# Reading a nanobody interface with a DUF433 protein

The starting design is a 120-residue nanobody, modelled against a DUF433 domain-containing protein from a Poribacteria bacterium.

Target sequence: MDVQDYFEFIDETSIRIKGHRIYVDEVLEEHLQGKEPEEILRCFPRLPLEKIYATRLYYEANKTEVEAYLARVREEKRKSEKEWQRNLP

Starting nanobody: QVQLQESGGGLVQPGGSLRLSCAASGSISSILVMGWYRQTPGNQRELVATINNQGSINYADSLKGRFTISRENAENTVYLQMNSLKPEDTAIYYCKYFIQGDSGSEEVYWGQGTQVTVSS

Modelled complex:
């Protein structure tokens, strides 16, 4: 089984962990804040520990692609925030 | 370089059906996701449906059961079958491809949009 088999693309800003409504960037955000897998599990208690480790492995094995993904997610959030600010009464 | 060709839009009465298609051509190493989005004036573009290279399908919750996405692997083509159309479905429909290019770069392509109008 390839580590990529744990994940599915929804679009270029959404890689979902199979079987869950939890996205790769959500898990990696906790990891990049310095949380260990057991602490991440407490943030996502329905996510098996195996999939948390798989997400970390996916990142380490595919750094260029995953960092590009995280950049796309951050840019999408910045664009959404800008539109909200333009429309603020 | 990749080109998308959309077709199938138009005017239809409420309760009617349309089938949209979008074919990709050009230098494509692999297609990661194909999908349909729609946009009405003054609103953000919203998801309709996607299908990925593993065959996994994702629909907007409000559209499930009326719209069906499908793909034809041999022709790099994605379809959207739209049934039981309502005036609320009036929008510009865009296909979108997320593609891995020959150099490994990940690229997004959008179609030009095709108008769907549901009106008596």
């Amino acid at each position: 089984m390839d580590v990529q088999d744990y994940f599915e693309f929804i679009d270029e800003t959404s890689i979902r962990i199979k079987g869950h409504r939890i996205y790769v960037d959500e898990v990696l955000e906790e990891h990049l804040q310095g949380k260990e897998p057991e602490e991440i599990l407490r943030c996502f208690p329905r996510l098996p520990l195996e999939k948390i480790y798989a997400t970390r492995l996916y990142y380490e094995a595919n750094k260029t692609e995953v960092e590009a993904y995280l950049a796309r997610v951050r840019e999408e959030k910045r664009k959404s925030e800008k539109e909200w600010q333009r429309n603020l009464p | 370089q990749v080109q998308l060709q959309e077709s199938g839009g138009g005017l239809v009465q409420p309760g009617g059906s349309l089938r949209l298609s979008c074919a990709a051509s050009g230098s494509i190493s692999s297609i990661l996701v194909m999908g349909w989005y729609r946009q009405t004036p003054g609103n953000q573009r919203e998801l309709v449906a996607t299908i990925n290279n593993q065959g996994s399908i994702n629909y907007a919750d409000s559209l499930k059961g009326r719209f069906t996405i499908s793909r034809e692997n041999a022709e790099n083509t994605v379809y959207l079958q739209m049934n039981s159309l309502k005036p609320e479905d009036t929008a510009i429909y865009y296909c979108k491809y997320f593609i891995q290019g020959d150099s490994g770069s990940e690229e997004v392509y959008w179609g030009q949009g095709t108008q769907v109008t549901v009106s008596s």

Numbering is sequential along each chain and follows no antibody scheme. All structures and binding effects here are computed predictions, not measurements.

The nanobody's three binding loops, CDR1 to CDR3, gather around a target strand. In CDR1, Val33 rests on the target's Phe9 and Ile10. In CDR2, Asn52, Gln54 and Ser56 hydrogen-bond to the target's Phe9 backbone, Lys18 and Glu8, respectively. In CDR3, Phe98 lies against the target's Phe9, Glu12 and Arg72, while Val108 touches Glu12. Salt bridges join binder Lys96 to Glu12 and binder Glu106 to Arg72. Framework Gln44 hydrogen-bonds to the target's Glu83.

Substitutions always refer to the nanobody. Each mutant is made from and compared with the current lead, the best design so far.

## Around the target's Phe9 and Glu12

Problem: How does the starting design respond to V33F, F98K and E106H?

Solution: Computed binding drops sharply, and no reliable pose emerges. Phenylalanine may crowd Val33's place on the target's Phe9 and Ile10, lysine brings positive charge near Arg72, and histidine gives up Glu106's salt bridge. Their effects cannot be separated.

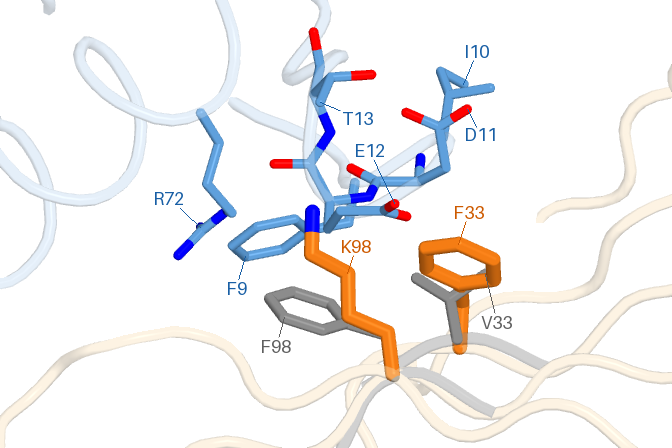
F98K and V33F overlaid on the earlier pose near target Phe9, Ile10, Glu12 and Arg72, with old side chains gray, new ones orange and target residues blue. In every panel, a dashed line is a polar contact in that particular model; the discussion ignores those that don't recur across predictions.

Problem: What do V33Y, N58G, F98I and V108W do?

Solution: The mutant ranks far worse and cannot be placed with confidence. Large rings replace the valines touching the target's Phe9, Ile10 and Glu12, plausibly causing crowding. Isoleucine lacks Phe98's flat face, and glycine removes Asn58's faint touch on target Ile10 and Arg16.

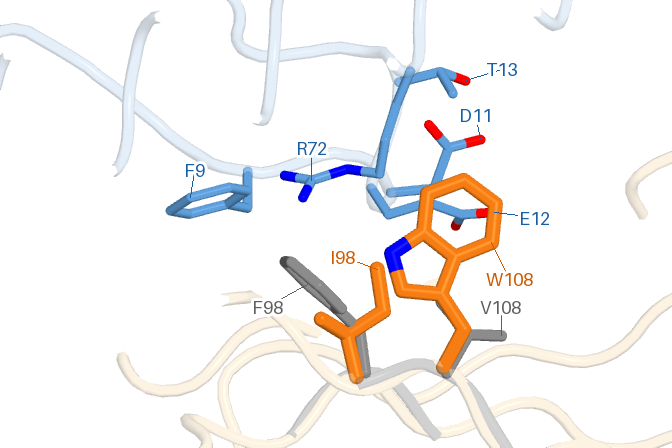
V108W and F98I overlaid on the earlier pose near target Phe9, Glu12 and Arg72.

Problem: Where do N52H, Q54L, F98H and E106Y lead?

Solution: Computed binding falls steeply, leaving the pose uncertain. Leucine cannot make Gln54's hydrogen bond to target Lys18, and histidine may not reproduce Asn52's bond to the Phe9 backbone. Beside target Arg72, Phe98 turns more polar and Glu106 loses its charge.

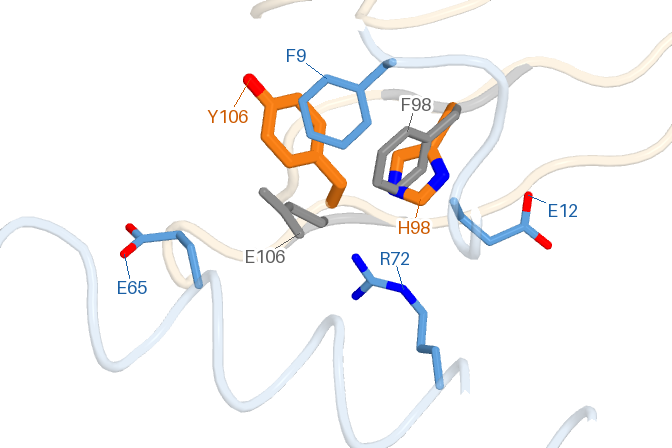
F98H and E106Y overlaid on the earlier pose near target Phe9, Glu12, Glu65 and Arg72.

## Across the three binding loops

Problem: What follows from S30Q, Q100S and G101L?

Solution: This mutant ranks better and becomes the current lead. None of these CDR1 and CDR3 positions touches the target steadily, before or after, so contacts do not explain the gain. Replacing glycine might restrict CDR3's flexibility.

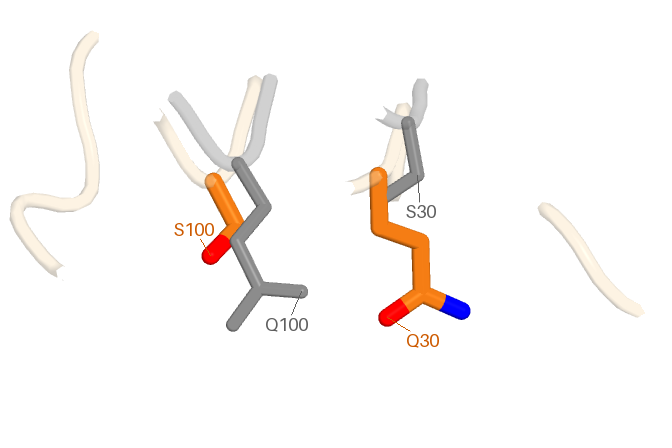
Q100S and S30Q, with no target residue near enough to draw.

Problem: How do V33T, S56L and V108T fare?

Solution: They rank far worse, with no dependable pose. Threonine resembles valine in shape but puts a hydroxyl where nonpolar carbon meets the target's Phe9 and Ile10 or, at binder position 108, Glu12. Leucine also forfeits Ser56's hydrogen bond to target Glu8.

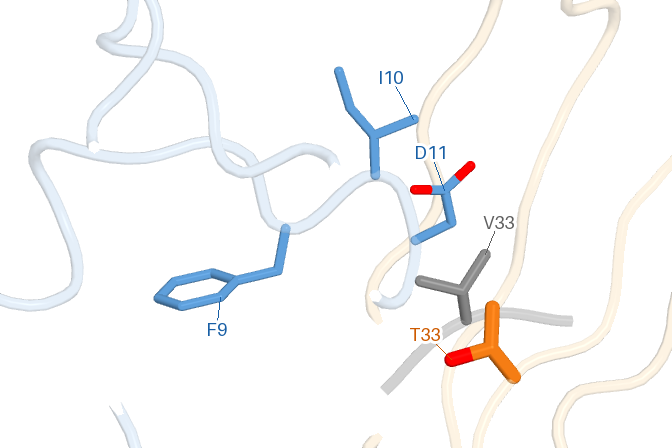
V33T beside target Phe9, Ile10 and Asp11.

Problem: What happens with L32A, N52V and K96P?

Solution: Computed binding goes down a long way, and the placement is unresolved. Alanine shortens Leu32's reach to target Phe9, and valine lacks the amide Asn52 offers that residue's backbone. Proline removes Lys96's salt bridge to target Glu12 and may distort the base of CDR3.

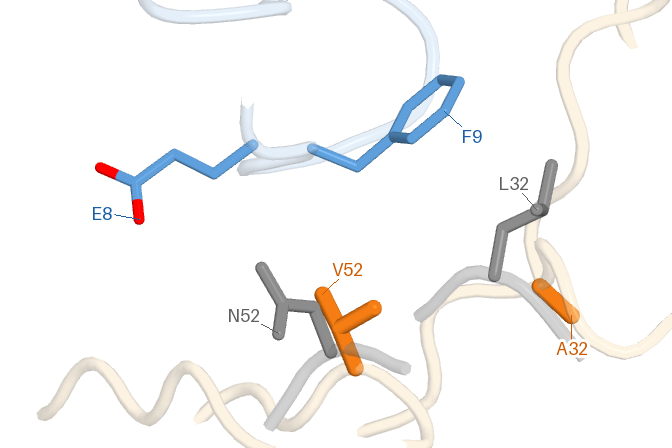
N52V and L32A overlaid on the earlier pose near target Glu8 and Phe9.

Problem: How do N52Q, S56R, N58D and F98M compare with the current lead?

Solution: Far worse is the ranking, and the model finds no convincing pose. Glutamine keeps Asn52's amide but may overshoot the target's Phe9 backbone. Arginine could pair with target Glu8, yet is much larger than Ser56. Aspartate adds charge near target Ile10, and methionine removes Phe98's ring.

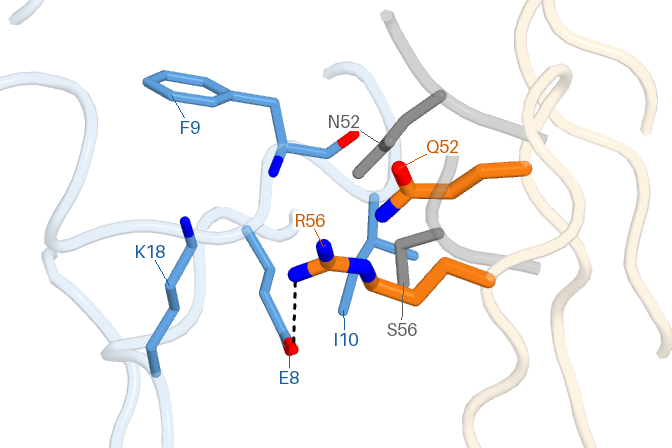
S56R and N52Q beside target Glu8, Phe9, Ile10 and Lys18.

Problem: What is the effect of L32E, Q54N and F98D?

Solution: Computed binding declines heavily, without a trustworthy pose. Acids replace both Leu32 and Phe98 against the target's nonpolar Phe9, and Asp98 could also repel target Glu12. Asparagine may be too short for Gln54's bonds in the current lead, to target Lys18 and the Phe7 backbone.

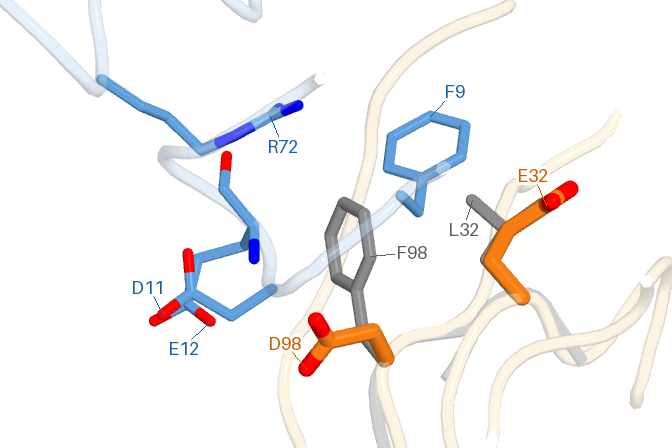
F98D and L32E overlaid on the earlier pose near target Phe9, Asp11, Glu12 and Arg72.

## From the target's helices to its strand

Problem: What comes of M34S, D102S, E106S and E107G?

Solution: Computed binding goes up, and this mutant takes over as the current lead. Glu106's salt bridge to target Arg72 disappears, but Ser106 hydrogen-bonds to Arg72 through both side chain and backbone. It still lies against target Glu65 and now bonds to its backbone. Gly107 grazes Arg72, while positions 34 and 102 remain without steady contact.

Elsewhere, binder Gln30 bonds to target Gln4, and Gln54 exchanges Lys18 for the Gln4 backbone. Phe98 leaves the target's Phe9 and Arg72 and gains Asp11. Shedding three acids may suit this acidic surface, though no single substitution can be credited.

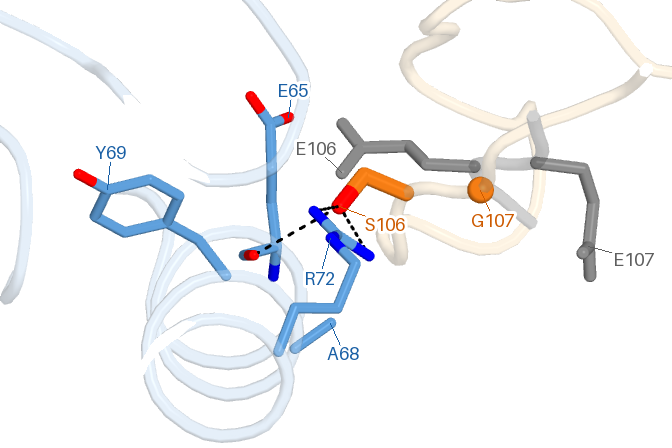
E106S and E107G beside target Glu65, Ala68, Tyr69 and Arg72.

Problem: How does the current lead take N52I, Q54Y and S105T?

Solution: The result ranks far worse and has no settled pose. The amides of Asn52 and Gln54, which bond to the target backbone at Phe9, Gln4 and Phe7, are both removed, a likely cost. Threonine adds a methyl where Ser105 only brushes the helix at target Thr64, Glu65 and Ala68.

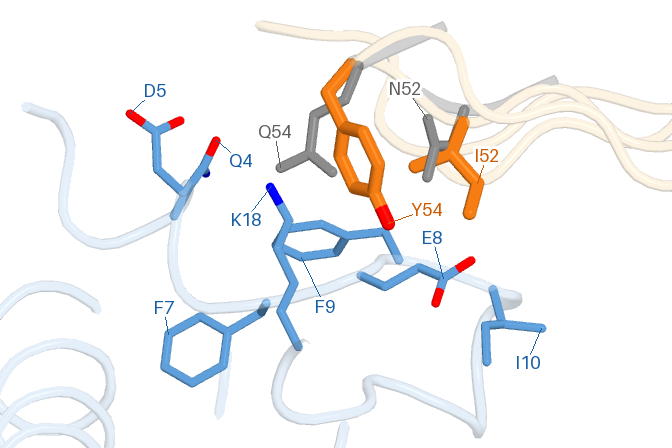
Q54Y and N52I overlaid on the earlier pose near target Gln4, Phe7 and Phe9.

Problem: What do V33T, S56T, S106D and V108L bring?

Solution: They bring a large fall in computed binding and an uncertain placement. Aspartate might attract target Arg72, but it could repel Glu65 and upset Ser106's hydrogen bonds. Threonine again puts polarity against target Phe9 and Ile10, while positions 56 and 108 grow beside target Glu8 and Glu12.

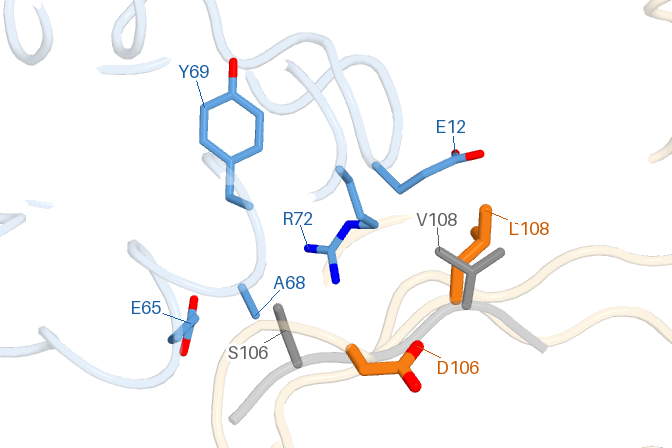
S106D and V108L overlaid on the earlier pose near target Glu12, Glu65 and Arg72.

Problem: How do V33L, N53L, K96E and S105G perform?

Solution: The mutant ranks much worse, and its pose is unreliable. Reversing Lys96's charge probably turns attraction to target Glu12 into repulsion. Leucine also reshapes Val33's contact with target Phe9 and Ile10, whereas Asn53 and Ser105 have only glancing contacts to lose.

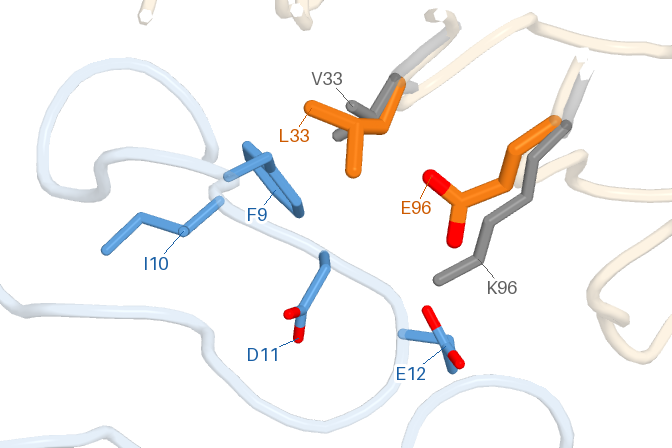
V33L and K96E overlaid on the earlier pose near target Phe9, Ile10 and Glu12.

Problem: What results from V33I, N53Y and S56V?

Solution: Computed binding goes far down, with no credible pose. Isoleucine adds just one carbon against target Phe9 and Ile10, so space may be tight. Alternatively, the cost may come from tyrosine's bulk where Asn53 skims target Gln4 and Phe9, or from nonpolar valine beside Glu8.

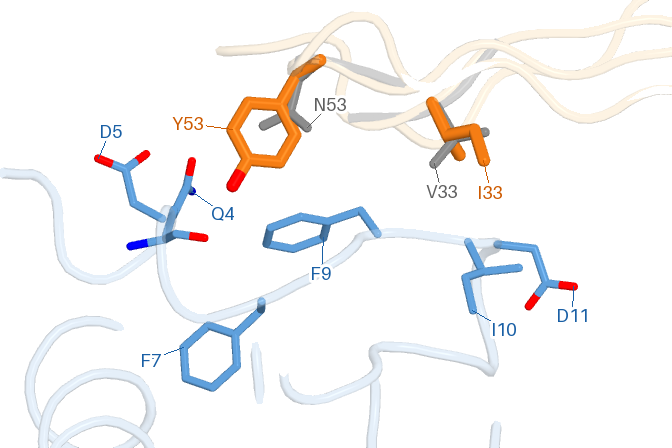
V33I and N53Y overlaid on the earlier pose near target Gln4, Phe9 and Ile10.

Problem: Where do L32Q, S56Q, F98V and S105K rank?

Solution: They rank far below the current lead, and no clear pose forms. Glutamine makes Leu32's contact with target Phe9 polar, and valine probably cannot cover Asp11 and Glu12 as Phe98 does. Longer side chains also replace the lightly touching serines near target Glu8 and Glu65.

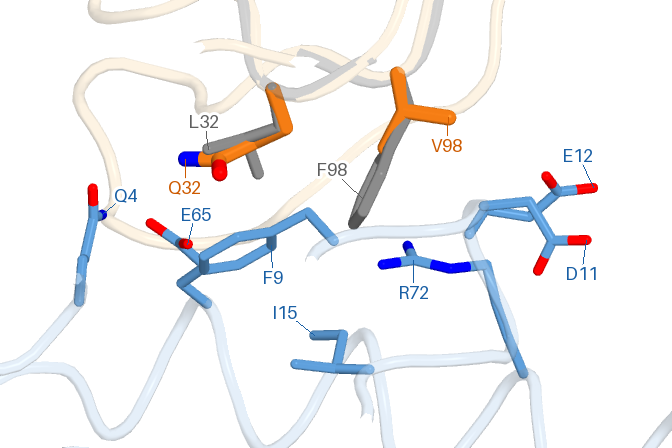
F98V and L32Q overlaid on the earlier pose near target Phe9, Asp11 and Glu12.

Problem: What changes with V33F, N52Y, S100H and V108K?

Solution: Computed binding drops markedly, and the pose is in doubt. Rings at positions 33 and 52 may crowd the target strand around Phe9. Histidine replaces Ser100, which in the current lead hydrogen-bonds to target Glu65. Any attraction between Lys108 and target Glu12 fails to rescue the combination.

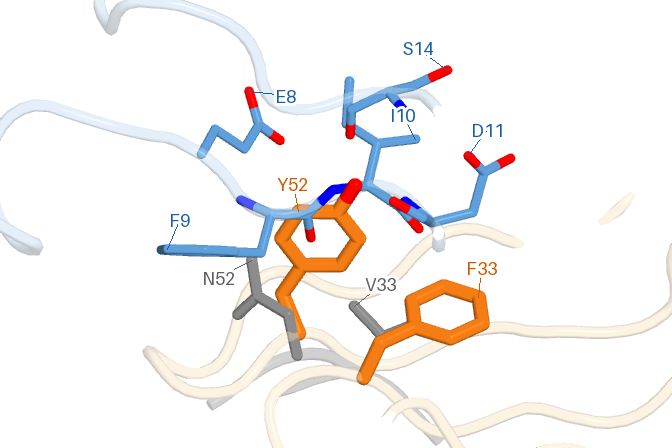
N52Y and V33F overlaid on the earlier pose near target Glu8, Phe9 and Ile10.

Problem: What is the outcome of L32Y, N52Y, S105T and V108A?

Solution: This combination ranks far worse and yields no reliable placement. Tyrosines could stack on target Phe9, but may not fit where Leu32 touches it and Asn52 bonds to its backbone. Alanine trims Val108's contact with target Glu12, and threonine enlarges Ser105 beside the helix.

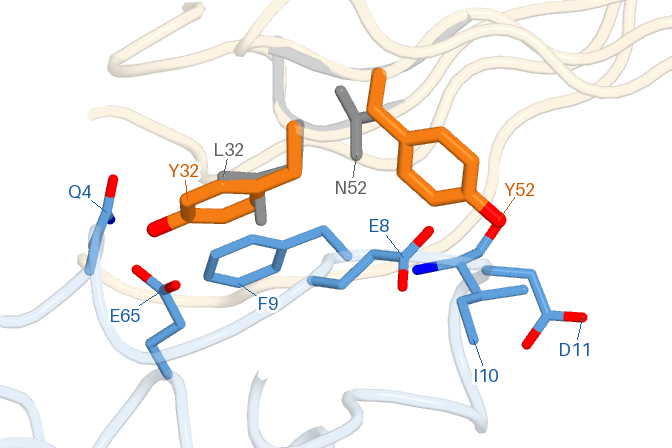
L32Y and N52Y overlaid on the earlier pose near target Glu8, Phe9 and Ile10.

## What this target wants from a binder

The best design carries S30Q, M34S, Q100S, G101L, D102S, E106S and E107G. It ranks far better than the start, and its predicted interface is moderately confident.

Final nanobody: QVQLQESGGGLVQPGGSLRLSCAASGSISQILVSGWYRQTPGNQRELVATINNQGSINYADSLKGRFTISRENAENTVYLQMNSLKPEDTAIYYCKYFISLSSGSSGVYWGQGTQVTVSS

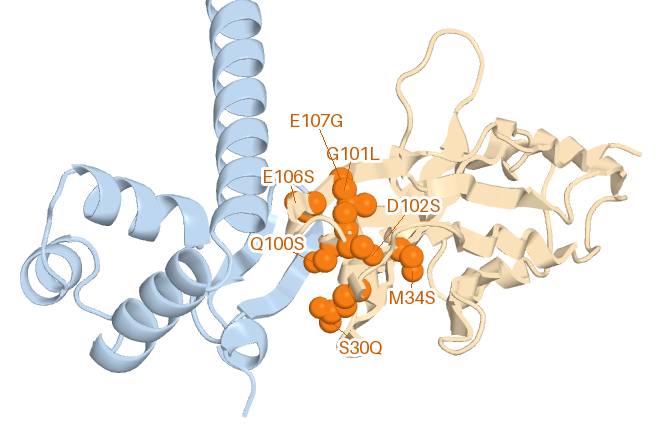
The final complex, with the target pale blue, the binder pale orange and side chains that differ from the start as orange spheres.

Because substitutions always come in groups, preferences at single positions are inferences. Along the target strand, the predictions favor nonpolar Leu32 and compact Val33 on Phe9, with Val33 also covering Ile10. They favor amides at binder positions 30, 52 and 54, bonding to target Gln4 and to exposed backbone. Around target Glu12, they favor positive Lys96, aromatic Phe98 and small, nonpolar Val108.

At the helix bearing target Glu65 and Arg72, the predictions favor small, neutral hydrogen-bonding residues: binder Ser100, Ser106 and the Gly104 backbone. The starting salt bridge to Arg72 appears dispensable.

Every mutant that ranks worse alters Val33, Asn52 or Phe98, so the predictions favor keeping those residues. They also argue against bulky rings or new polar groups packed against target Phe9, and against acids facing Glu12 or Glu65.